# A nanobody against a PaaI family thioesterase

The surface covered by this nanobody lay on a PaaI family thioesterase from Betaproteobacteria. It comprised one face of a helix, the strands on either side, and several surrounding loops.

Target sequence: MQPLGVRLLRAERGLVELAMPYSSAVTQQQGGFHGGAMGALADIAGGYAGLTVLPEDSEVVTVEYKINFLASFQGGELRATGRVTKGGKRIIVTTAEVVHIDDSDKVSACAVMQQTLVPVPKTY

Starting nanobody: QLQLVESGGGLVQAGGSLRLSCTASGSMGFAGWFRQGPGKEREFVAYISYNGSITYYADSVKGRFTISRDNAKNTLYLQMNSLKSEDTAVYYCAAWSRSSDYKVVWGKGTRVTVSS

The two are predicted to dock like this:
Amino acid sequence: MQPLGVRLLRAERGLVELAMPYSSAVTQQQGGFHGGAMGALADIAGGYAGLTVLPEDSEVVTVEYKINFLASFQGGELRATGRVTKGGKRIIVTTAEVVHIDDSDKVSACAVMQQTLVPVPKTY
Amino acid sequence: QLQLVESGGGLVQAGGSLRLSCTASGSMGFAGWFRQGPGKEREFVAYISYNGSITYYADSVKGRFTISRDNAKNTLYLQMNSLKSEDTAVYYCAAWSRSSDYKVVWGKGTRVTVSS
Repeated sequence: MQPLGVRLLRAERGLVELAMPYSSAVTQQQGGFHGGAMGALADIAGGYAGLTVLPEDSEVVTVEYKINFLASFQGGELRATGRVTKGGKRIIVTTAEVVHIDDSDKVSACAVMQQTLVPVPKTY
Repeated sequence: QLQLVESGGGLVQAGGSLRLSCTASGSMGFAGWFRQGPGKEREFVAYISYNGSITYYADSVKGRFTISRDNAKNTLYLQMNSLKSEDTAVYYCAAWSRSSDYKVVWGKGTRVTVSS
């Protein structure tokens, strides 16, 4: 069962795309998508994008990030796209964009995030 | 495959505290807590990133609940203070990890009942 309905749409080197449909599990009292859920979706998309450019035995740690919450909407679904902006041996910079797609396929910006990640060896 | 087991639920009076634990069979990656109250759909409670540097909370629990993790023990925690009757629910641990092919994994839940 996929609680929340979060689905992986794409995963390729340097790019991860996720979708999350509207539901009461991710909404605020006023009916829009909860800011915490949008933030989590952005963090997961950006973090996994960073992992796609690393060996399977690697993990990442976030050393800094900034997120801007732009808007929230009812219905439809959220789509988060995480991208590696710069990948190096010591530092990976990613972005994540969260958009809302309504029932008429209208796209509206919801959040943007930038993360600085540091690769670390997986310890067990 | 990754397995999650919640514990720490129980009966508590309003205003009291409980600490929930979620022990994983391996690395959890991104993780969070959700809950399902009587007659309600499952709802978001709290989220924590890989290294704990990013946390998010539902508005209804902000300031009262604290999510944390101990990666050396593959354990996720939810400290619940100032409990209210509306916090009565089954609480579920959730994780996104590479070992689960990026699919979310759920625990079986632990029941919390807050009496007035």

Structures and outcomes alike were computed, so each verdict is a prediction and not an assay result. A script chose the swaps, making each variant from the best design so far, the baseline. Swaps always refer to the binder, and numbering is sequential along each chain rather than by an antibody scheme.

## The binding loops

The starting nanobody could not be placed reliably on the target, so its contacts were unknown. The first variant combined p.Tyr47Gly, at the edge of the second binding loop (CDR2), with p.Tyr102Trp in CDR3. Relative to the baseline, it was predicted to bind worse. One ring was removed and another enlarged, but there was no dependable pose to show which mattered.

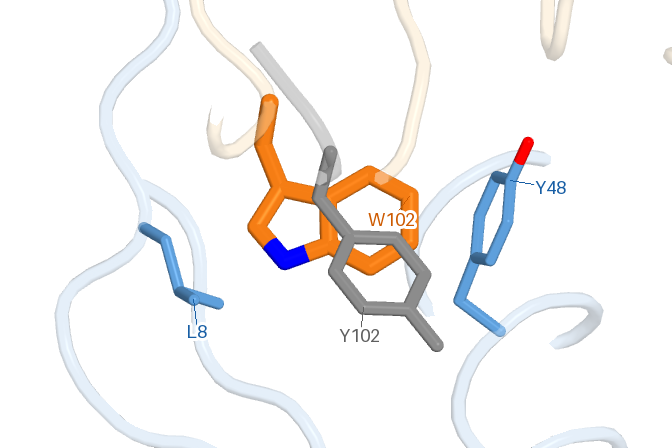
The p.Tyr102Trp swap near target Leu8 and Tyr48, with the old side chain gray, the new one orange and target residues blue. Only one of the repeated predictions is pictured each time, with dashes for its possible hydrogen bonds; the text counts only contacts that most of the models share.

Next, p.Phe30Glu in CDR1 and p.Tyr50Arg in CDR2 exchanged aromatic side chains for charged ones. Predicted binding remained about unchanged. The placement was still uncertain, and the starting design was kept.

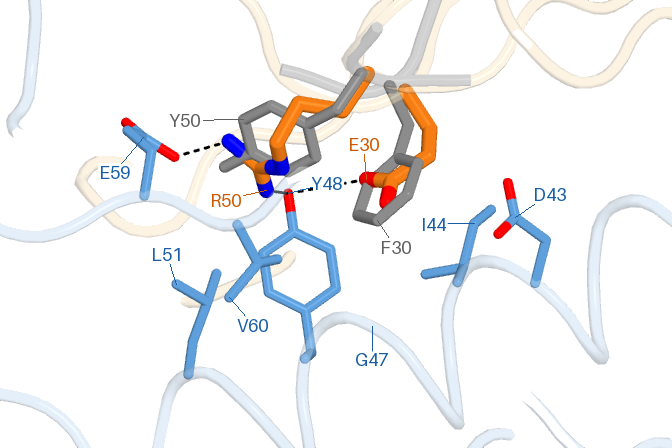
The p.Phe30Glu and p.Tyr50Arg swaps near target Ile44, Tyr48, Leu51 and Glu59.

The pair p.Phe30Leu and p.Ser53Asp put a smaller hydrophobe in CDR1 and an acid in CDR2. Together they disfavored binding in the prediction, with no trustworthy contacts to explain why.

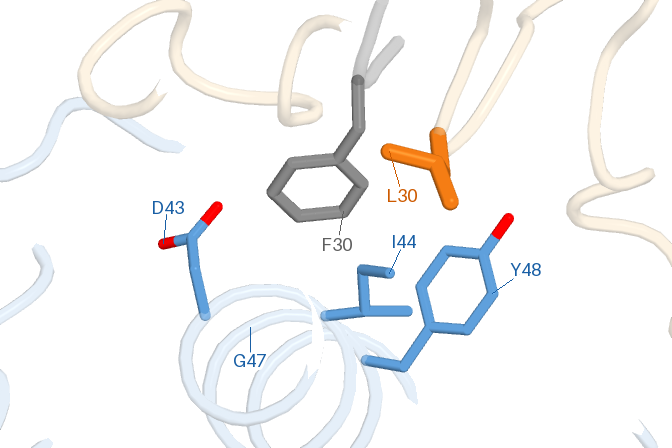
The p.Phe30Leu swap beside target Asp43, Ile44, Gly47 and Tyr48.

Histidines were then placed on both sides of CDR2 by p.Tyr47His and p.Ser53His. Afterwards the binder was expected to hold on more loosely than the baseline. Its position was again unresolved, leaving the cause open.

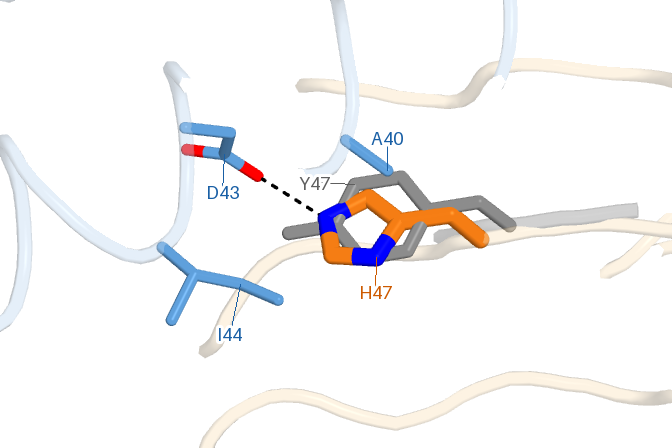
The p.Tyr47His swap beside target Ala40, Asp43 and Ile44.

Still on the starting design, p.Ser49Asn added an amide to CDR2 and p.Lys103Gln removed a positive charge from CDR3. This variant was predicted to bind better and became the baseline. A definite pose emerged, in which binder Asn49 hydrogen-bonded to target Thr62 and binder Gln103 grazed target Val6. The hydrogen bond may have helped settle the binder, although neither swap was tested alone.

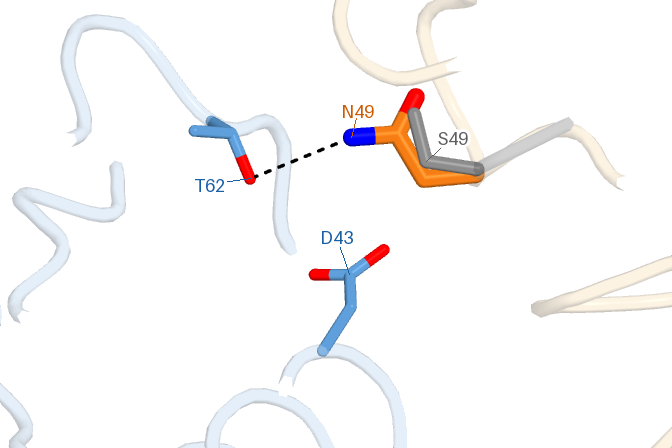
The p.Ser49Asn swap with target Asp43 and Thr62.

## The face of the helix

In that pose, binder Tyr47 lay against target Ala40, Asp43 and Ile44 and hydrogen-bonded to Asp43, while binder Asp101 only brushed target Leu8. With p.Tyr47Asn and p.Asp101Asn, the modelled grip was far looser than the baseline's. The pose was lost, plausibly because asparagine is too short to replace both the tyrosine's ring and its hydroxyl, though the CDR3 swap may have contributed.

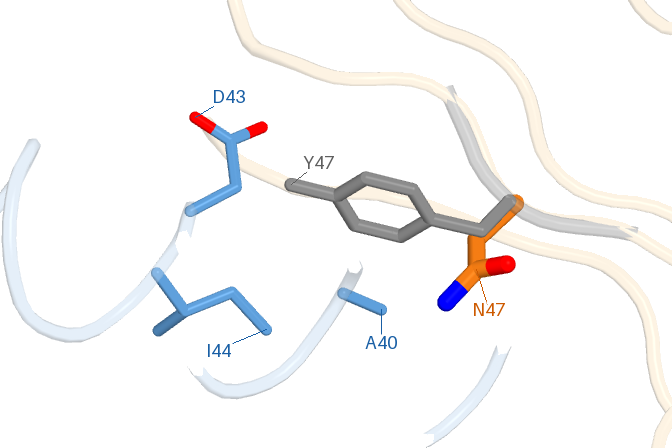
The p.Tyr47Asn swap laid onto the baseline pose, with target Ala40, Asp43 and Ile44.

Another variant combined p.Asn51Ser, p.Trp96Phe and p.Gln103Pro. Binder Asn51 had touched target Val61 and hydrogen-bonded to the Thr62 backbone. Binder Trp96 had rested on target Ile44 with a backbone hydrogen bond to Tyr48, and binder Gln103 had skimmed target Val6. Relative to the baseline, predicted binding was far worse. No reliable placement remained. Serine may have fallen short of the strand, or proline may have distorted CDR3, but the effects could not be separated.

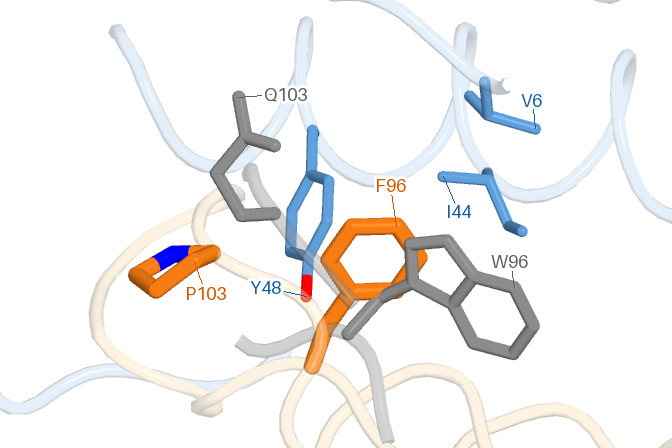
The p.Trp96Phe and p.Gln103Pro swaps laid onto the baseline pose, with target Val6, Ile44 and Tyr48.

The swaps p.Asn49Val and p.Tyr56His replaced the amide bonded to target Thr62 and a ring covering target Gly36, Gly39, Ala40 and Phe69. Computed binding deteriorated sharply, and the pose became uncertain. Glycines leave a flat patch on a helix that probably suits tyrosine better than the smaller, more polar histidine, and a valine side chain cannot hydrogen-bond. Either loss could have mattered.

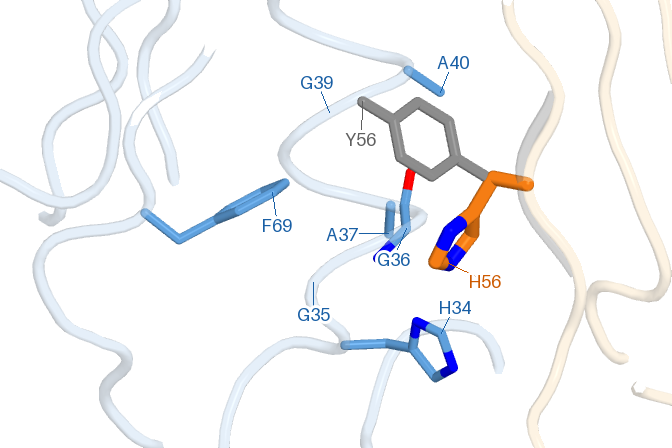
The p.Tyr56His swap laid onto the baseline pose, with target Gly36, Gly39, Ala40 and Phe69.

Binder Phe30 sat on target Ile44, Gly47 and Tyr48, and p.Phe30Glu was now made alone. It strongly disfavored predicted binding, leaving no settled pose. The likely cause was a carboxylate on a hydrophobic patch close to target Asp43. The same swap had seemed harmless alongside p.Tyr50Arg, perhaps because the starting design had no defined interface to lose.

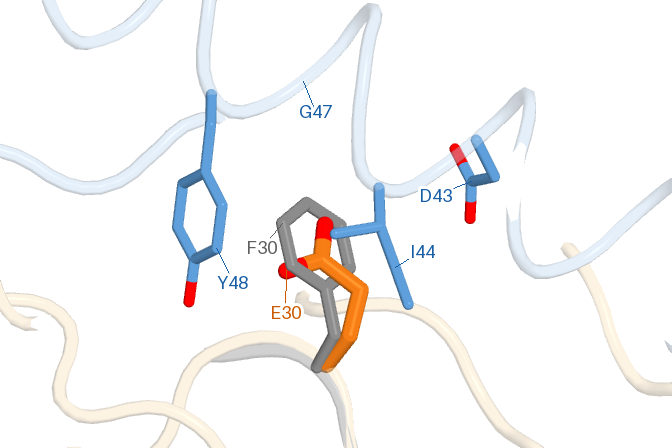
The p.Phe30Glu swap laid onto the baseline pose, with target Asp43, Ile44, Gly47 and Tyr48.

## The helix and its neighboring strands

The swap p.Trp96Phe was also tried alone, shrinking the CDR3 ring that rested on target Ile44. The binder was then expected to hold on more tightly, and the swap was carried forward. Phe96 kept the backbone hydrogen bond to target Tyr48 and nestled among Val6, Leu18, Ile44 and Tyr48, suggesting that the smaller ring fitted this hydrophobic hollow better. Binder Trp106 also reached target Leu4, while binder Asn49 lost its bond to target Thr62, which was evidently dispensable here. The earlier triple variant had probably suffered from its other swaps.

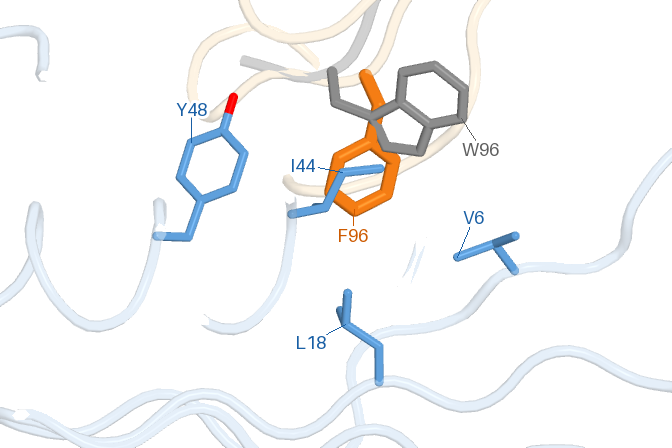
The p.Trp96Phe swap among target Val6, Leu18, Ile44 and Tyr48.

Then p.Phe96Tyr added a hydroxyl to the ring in that hollow, while p.Ser27Thr altered a CDR1 residue in marginal contact with target Glu59 and Lys122. The variant was predicted to bind worse. Thr27 leaned on target Lys122, but Tyr96 no longer reached target Leu18, and binder Arg98 lost its contacts with target Tyr48 and its salt bridge to Glu56. The hydroxyl may have been unwelcome in such nonpolar surroundings.

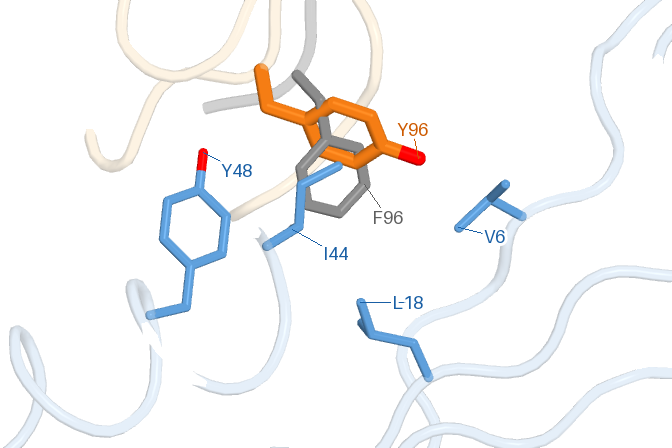
The p.Phe96Tyr swap among target Val6, Leu18, Ile44 and Tyr48.

Further along CDR3, p.Asp101Gly removed a side chain with no persistent target contact, and p.Tyr102Phe took the hydroxyl off a ring lying on target Leu8 and Tyr48. Once both were made, the modelled grip tightened, giving a new baseline. Phe102 kept the same partners, and the salt bridge from binder Arg98 to target Glu56 disappeared, so the contacts did not explain the gain. Easier burial of the ring or a more relaxed turn are both possible.

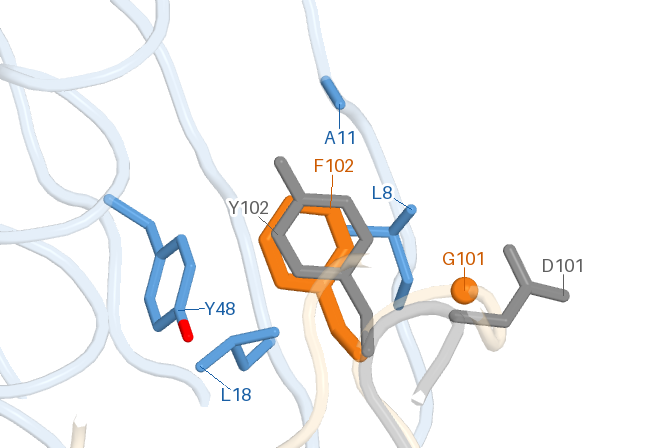
The p.Tyr102Phe and p.Asp101Gly swaps near target Leu8, Ala11, Leu18 and Tyr48.

The next variant carried p.Ser53Phe, p.Phe96Asp and p.Val104His. Binder Ser53 had touched target Thr62 and bonded to its backbone, and binder Phe96 had filled the hollow. Binder Val104 had contacted target Val6 and made a backbone hydrogen bond to Gln2. Relative to the baseline, the variant was predicted to bind worse. Phe53 spread along the target strand from Thr62 to Tyr65, but Asp96 retained only target Tyr48, and His104 only target Gln2. The added strand contact apparently could not make up for the hydrophobic packing lost by CDR3.

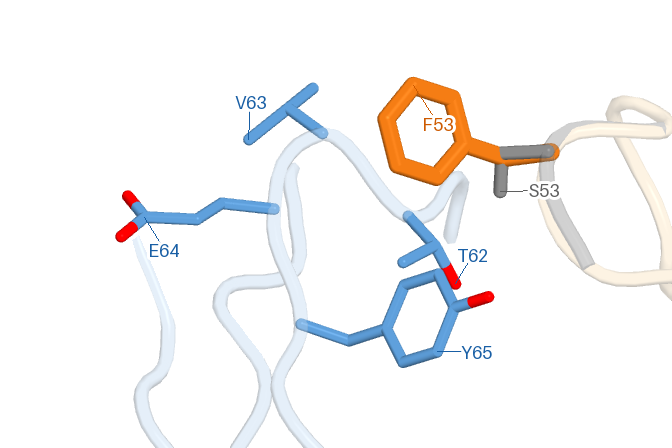
The p.Ser53Phe swap along target Thr62, Val63, Glu64 and Tyr65.

With p.Tyr47Val and p.Phe96Leu, aliphatic side chains replaced the ring bonded to target Asp43 and the ring in the hollow, both of which touched target Ile44. Predicted binding deteriorated greatly, and the binder could no longer be placed with confidence. Hydrophobic character alone seemed insufficient, with at least one site needing an aromatic residue's reach or shape.

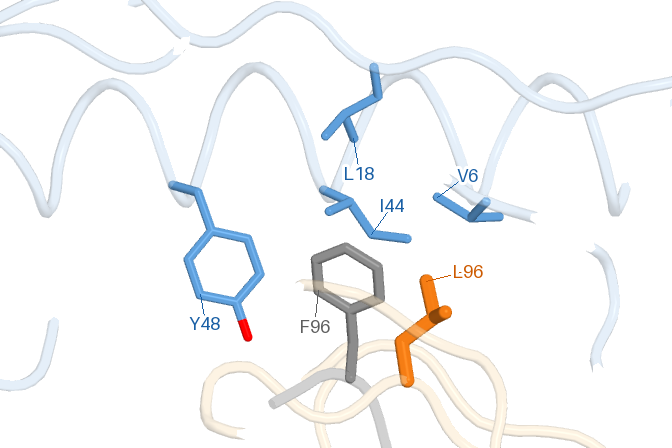
The p.Phe96Leu swap among target Val6, Leu18, Ile44 and Tyr48.

The swap p.Tyr47Val recurred with p.Asn49Lys, at a residue that by now only skirted target Asp43 and Thr62. The pair heavily disfavored binding in the prediction and gave no stable pose. Lysine might in principle have paired with target Asp43, but no rescue was evident. Every variant lacking binder Tyr47 had fared worse, which suggested that it mattered, although it was never changed alone.

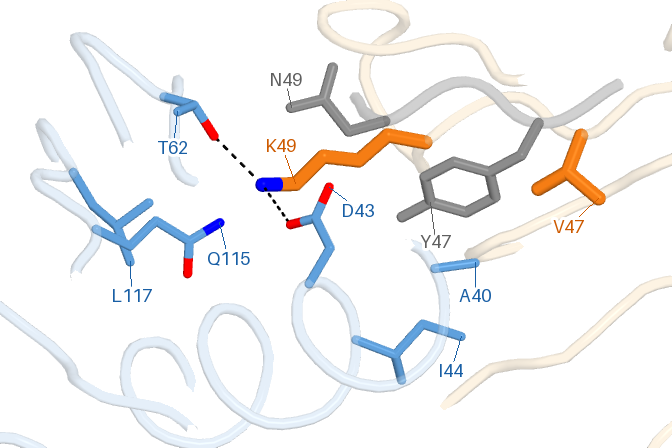
The p.Asn49Lys and p.Tyr47Val swaps near target Ala40, Asp43, Ile44 and Thr62.

Next, p.Phe96Tyr in the hollow was paired with p.Val104Pro, at the valine touching target Val6 and bonded through its backbone to Gln2. Afterwards the binder was expected to hold on far more loosely. Tyr96 made only glancing contact with target Pro3, Val6 and Tyr48, Pro104 lay on target Gln2 and Pro3, and binder Trp106 left target Leu4. The hydroxyl and the stiffer backbone may together have unseated the ring.

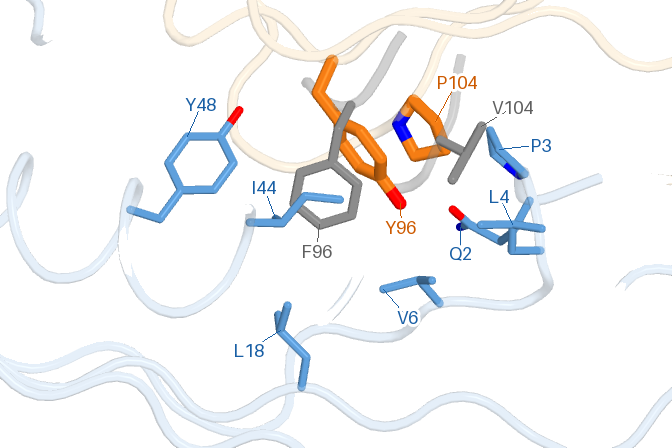
The p.Phe96Tyr and p.Val104Pro swaps with target Gln2, Pro3, Val6, Ile44 and Tyr48.

## The end of the helix and the Val60 strand

Binder Gly29 scarcely reached target Glu59, binder Tyr50 rested on that same glutamate, and binder Val104 still met target Gln2 and Val6. A variant with p.Gly29Leu, p.Tyr50Trp and p.Val104Pro was predicted to bind far better and became the baseline. Leu29 covered target Tyr48 and Leu51. Trp50 settled among target Gly47, Leu51, Val60, Val61 and Leu117 and hydrogen-bonded to Thr62, whereas Pro104 hardly touched target Val6. Burying the nonpolar surface between helix and strands probably drove the gain, though no swap was isolated. Proline at 104 was at least tolerable in this setting, with Phe96 retained.

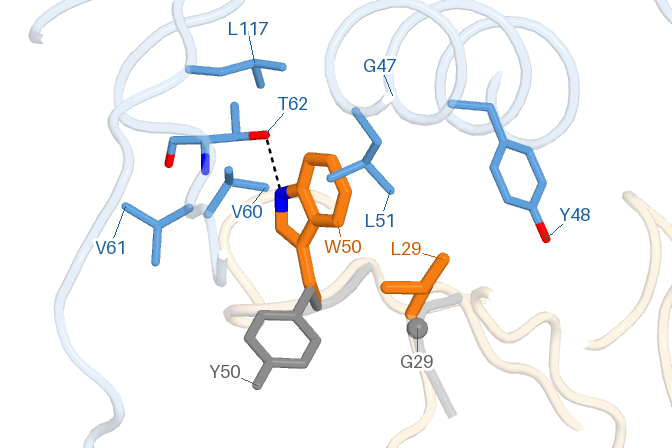
The p.Tyr50Trp and p.Gly29Leu swaps with target Tyr48, Leu51, Val60, Thr62 and Leu117.

The swap p.Phe30Tyr added a hydroxyl to the ring on target Ile44, Gly47 and Tyr48, while p.Asn51Gly removed the side chain engaging target Val61 and the Thr62 backbone. With both made, the computed grip was far looser than the baseline's. Tyr30 traded target Gly47 for Asp43, and Gly51 made no lasting contact. Binder Leu29 lost target Leu51, and binder Trp50 lost target Gly47 and Val61, suggesting that one or both replaced residues had helped seat their neighbors.

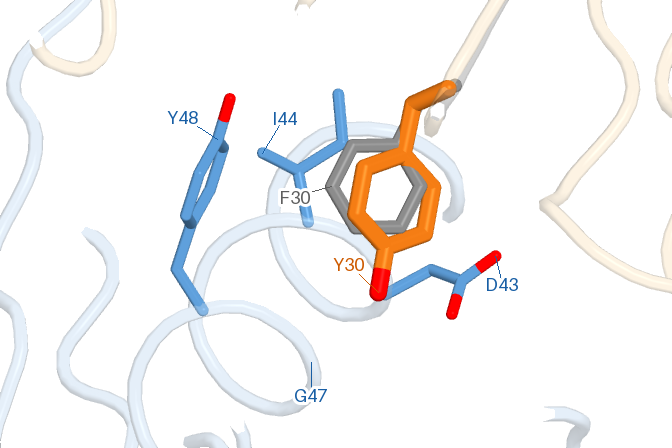
The p.Phe30Tyr swap beside target Asp43, Ile44, Gly47 and Tyr48.

## The whole interface

The best design carried p.Gly29Leu, p.Ser49Asn, p.Tyr50Trp, p.Trp96Phe, p.Asp101Gly, p.Tyr102Phe, p.Lys103Gln and p.Val104Pro. It had a confidently modelled interface and was predicted to bind far better than the start.

Final nanobody: QLQLVESGGGLVQAGGSLRLSCTASGSMLFAGWFRQGPGKEREFVAYINWNGSITYYADSVKGRFTISRDNAKNTLYLQMNSLKSEDTAVYYCAAFSRSSGFQPVWGKGTRVTVSS

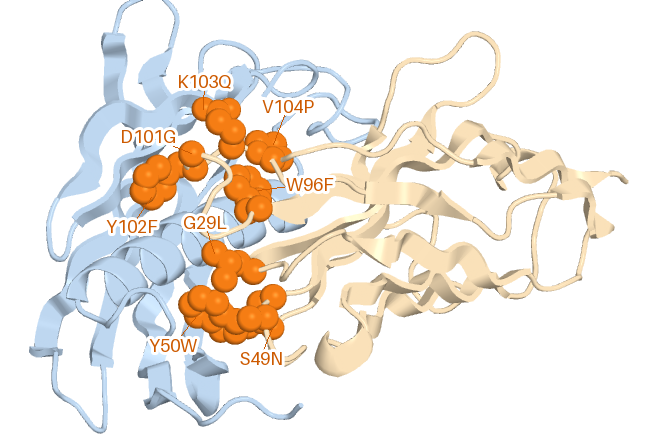
The final complex, with the target pale blue, the binder pale orange and side chains that differ from the start as orange spheres.

The predictions favored a binder that covered the target helix with aromatic rings and filled the hydrophobic surface on both flanks. Along the helix, binder Tyr56 lay over target Gly36 and Gly39, binder Tyr47 bonded to target Asp43, and binder Phe30 covered target Ile44, Gly47 and Tyr48. On one flank, phenylalanine was preferred to tryptophan at binder position 96, with Phe102 spanning target Tyr48 and the strands at Leu8, Ala11 and Val16. On the other, the favored combination placed bulky binder Leu29 and Trp50 around target Leu51.

At the margins, the favored design used polar side chains to meet exposed target backbone: binder Asn51 and Ser53 at target Thr62, binder Arg98 at target Glu56 and Ser58, and binder Gln103 at target Val6.

The clearest thing to avoid was an acid at binder position 30 once the interface had formed. On the weaker evidence of combined swaps, the predictions also disfavored smaller residues in place of binder Tyr47, Asn51 or Tyr56, tyrosine at position 30, and tyrosine, aspartate or leucine at position 96.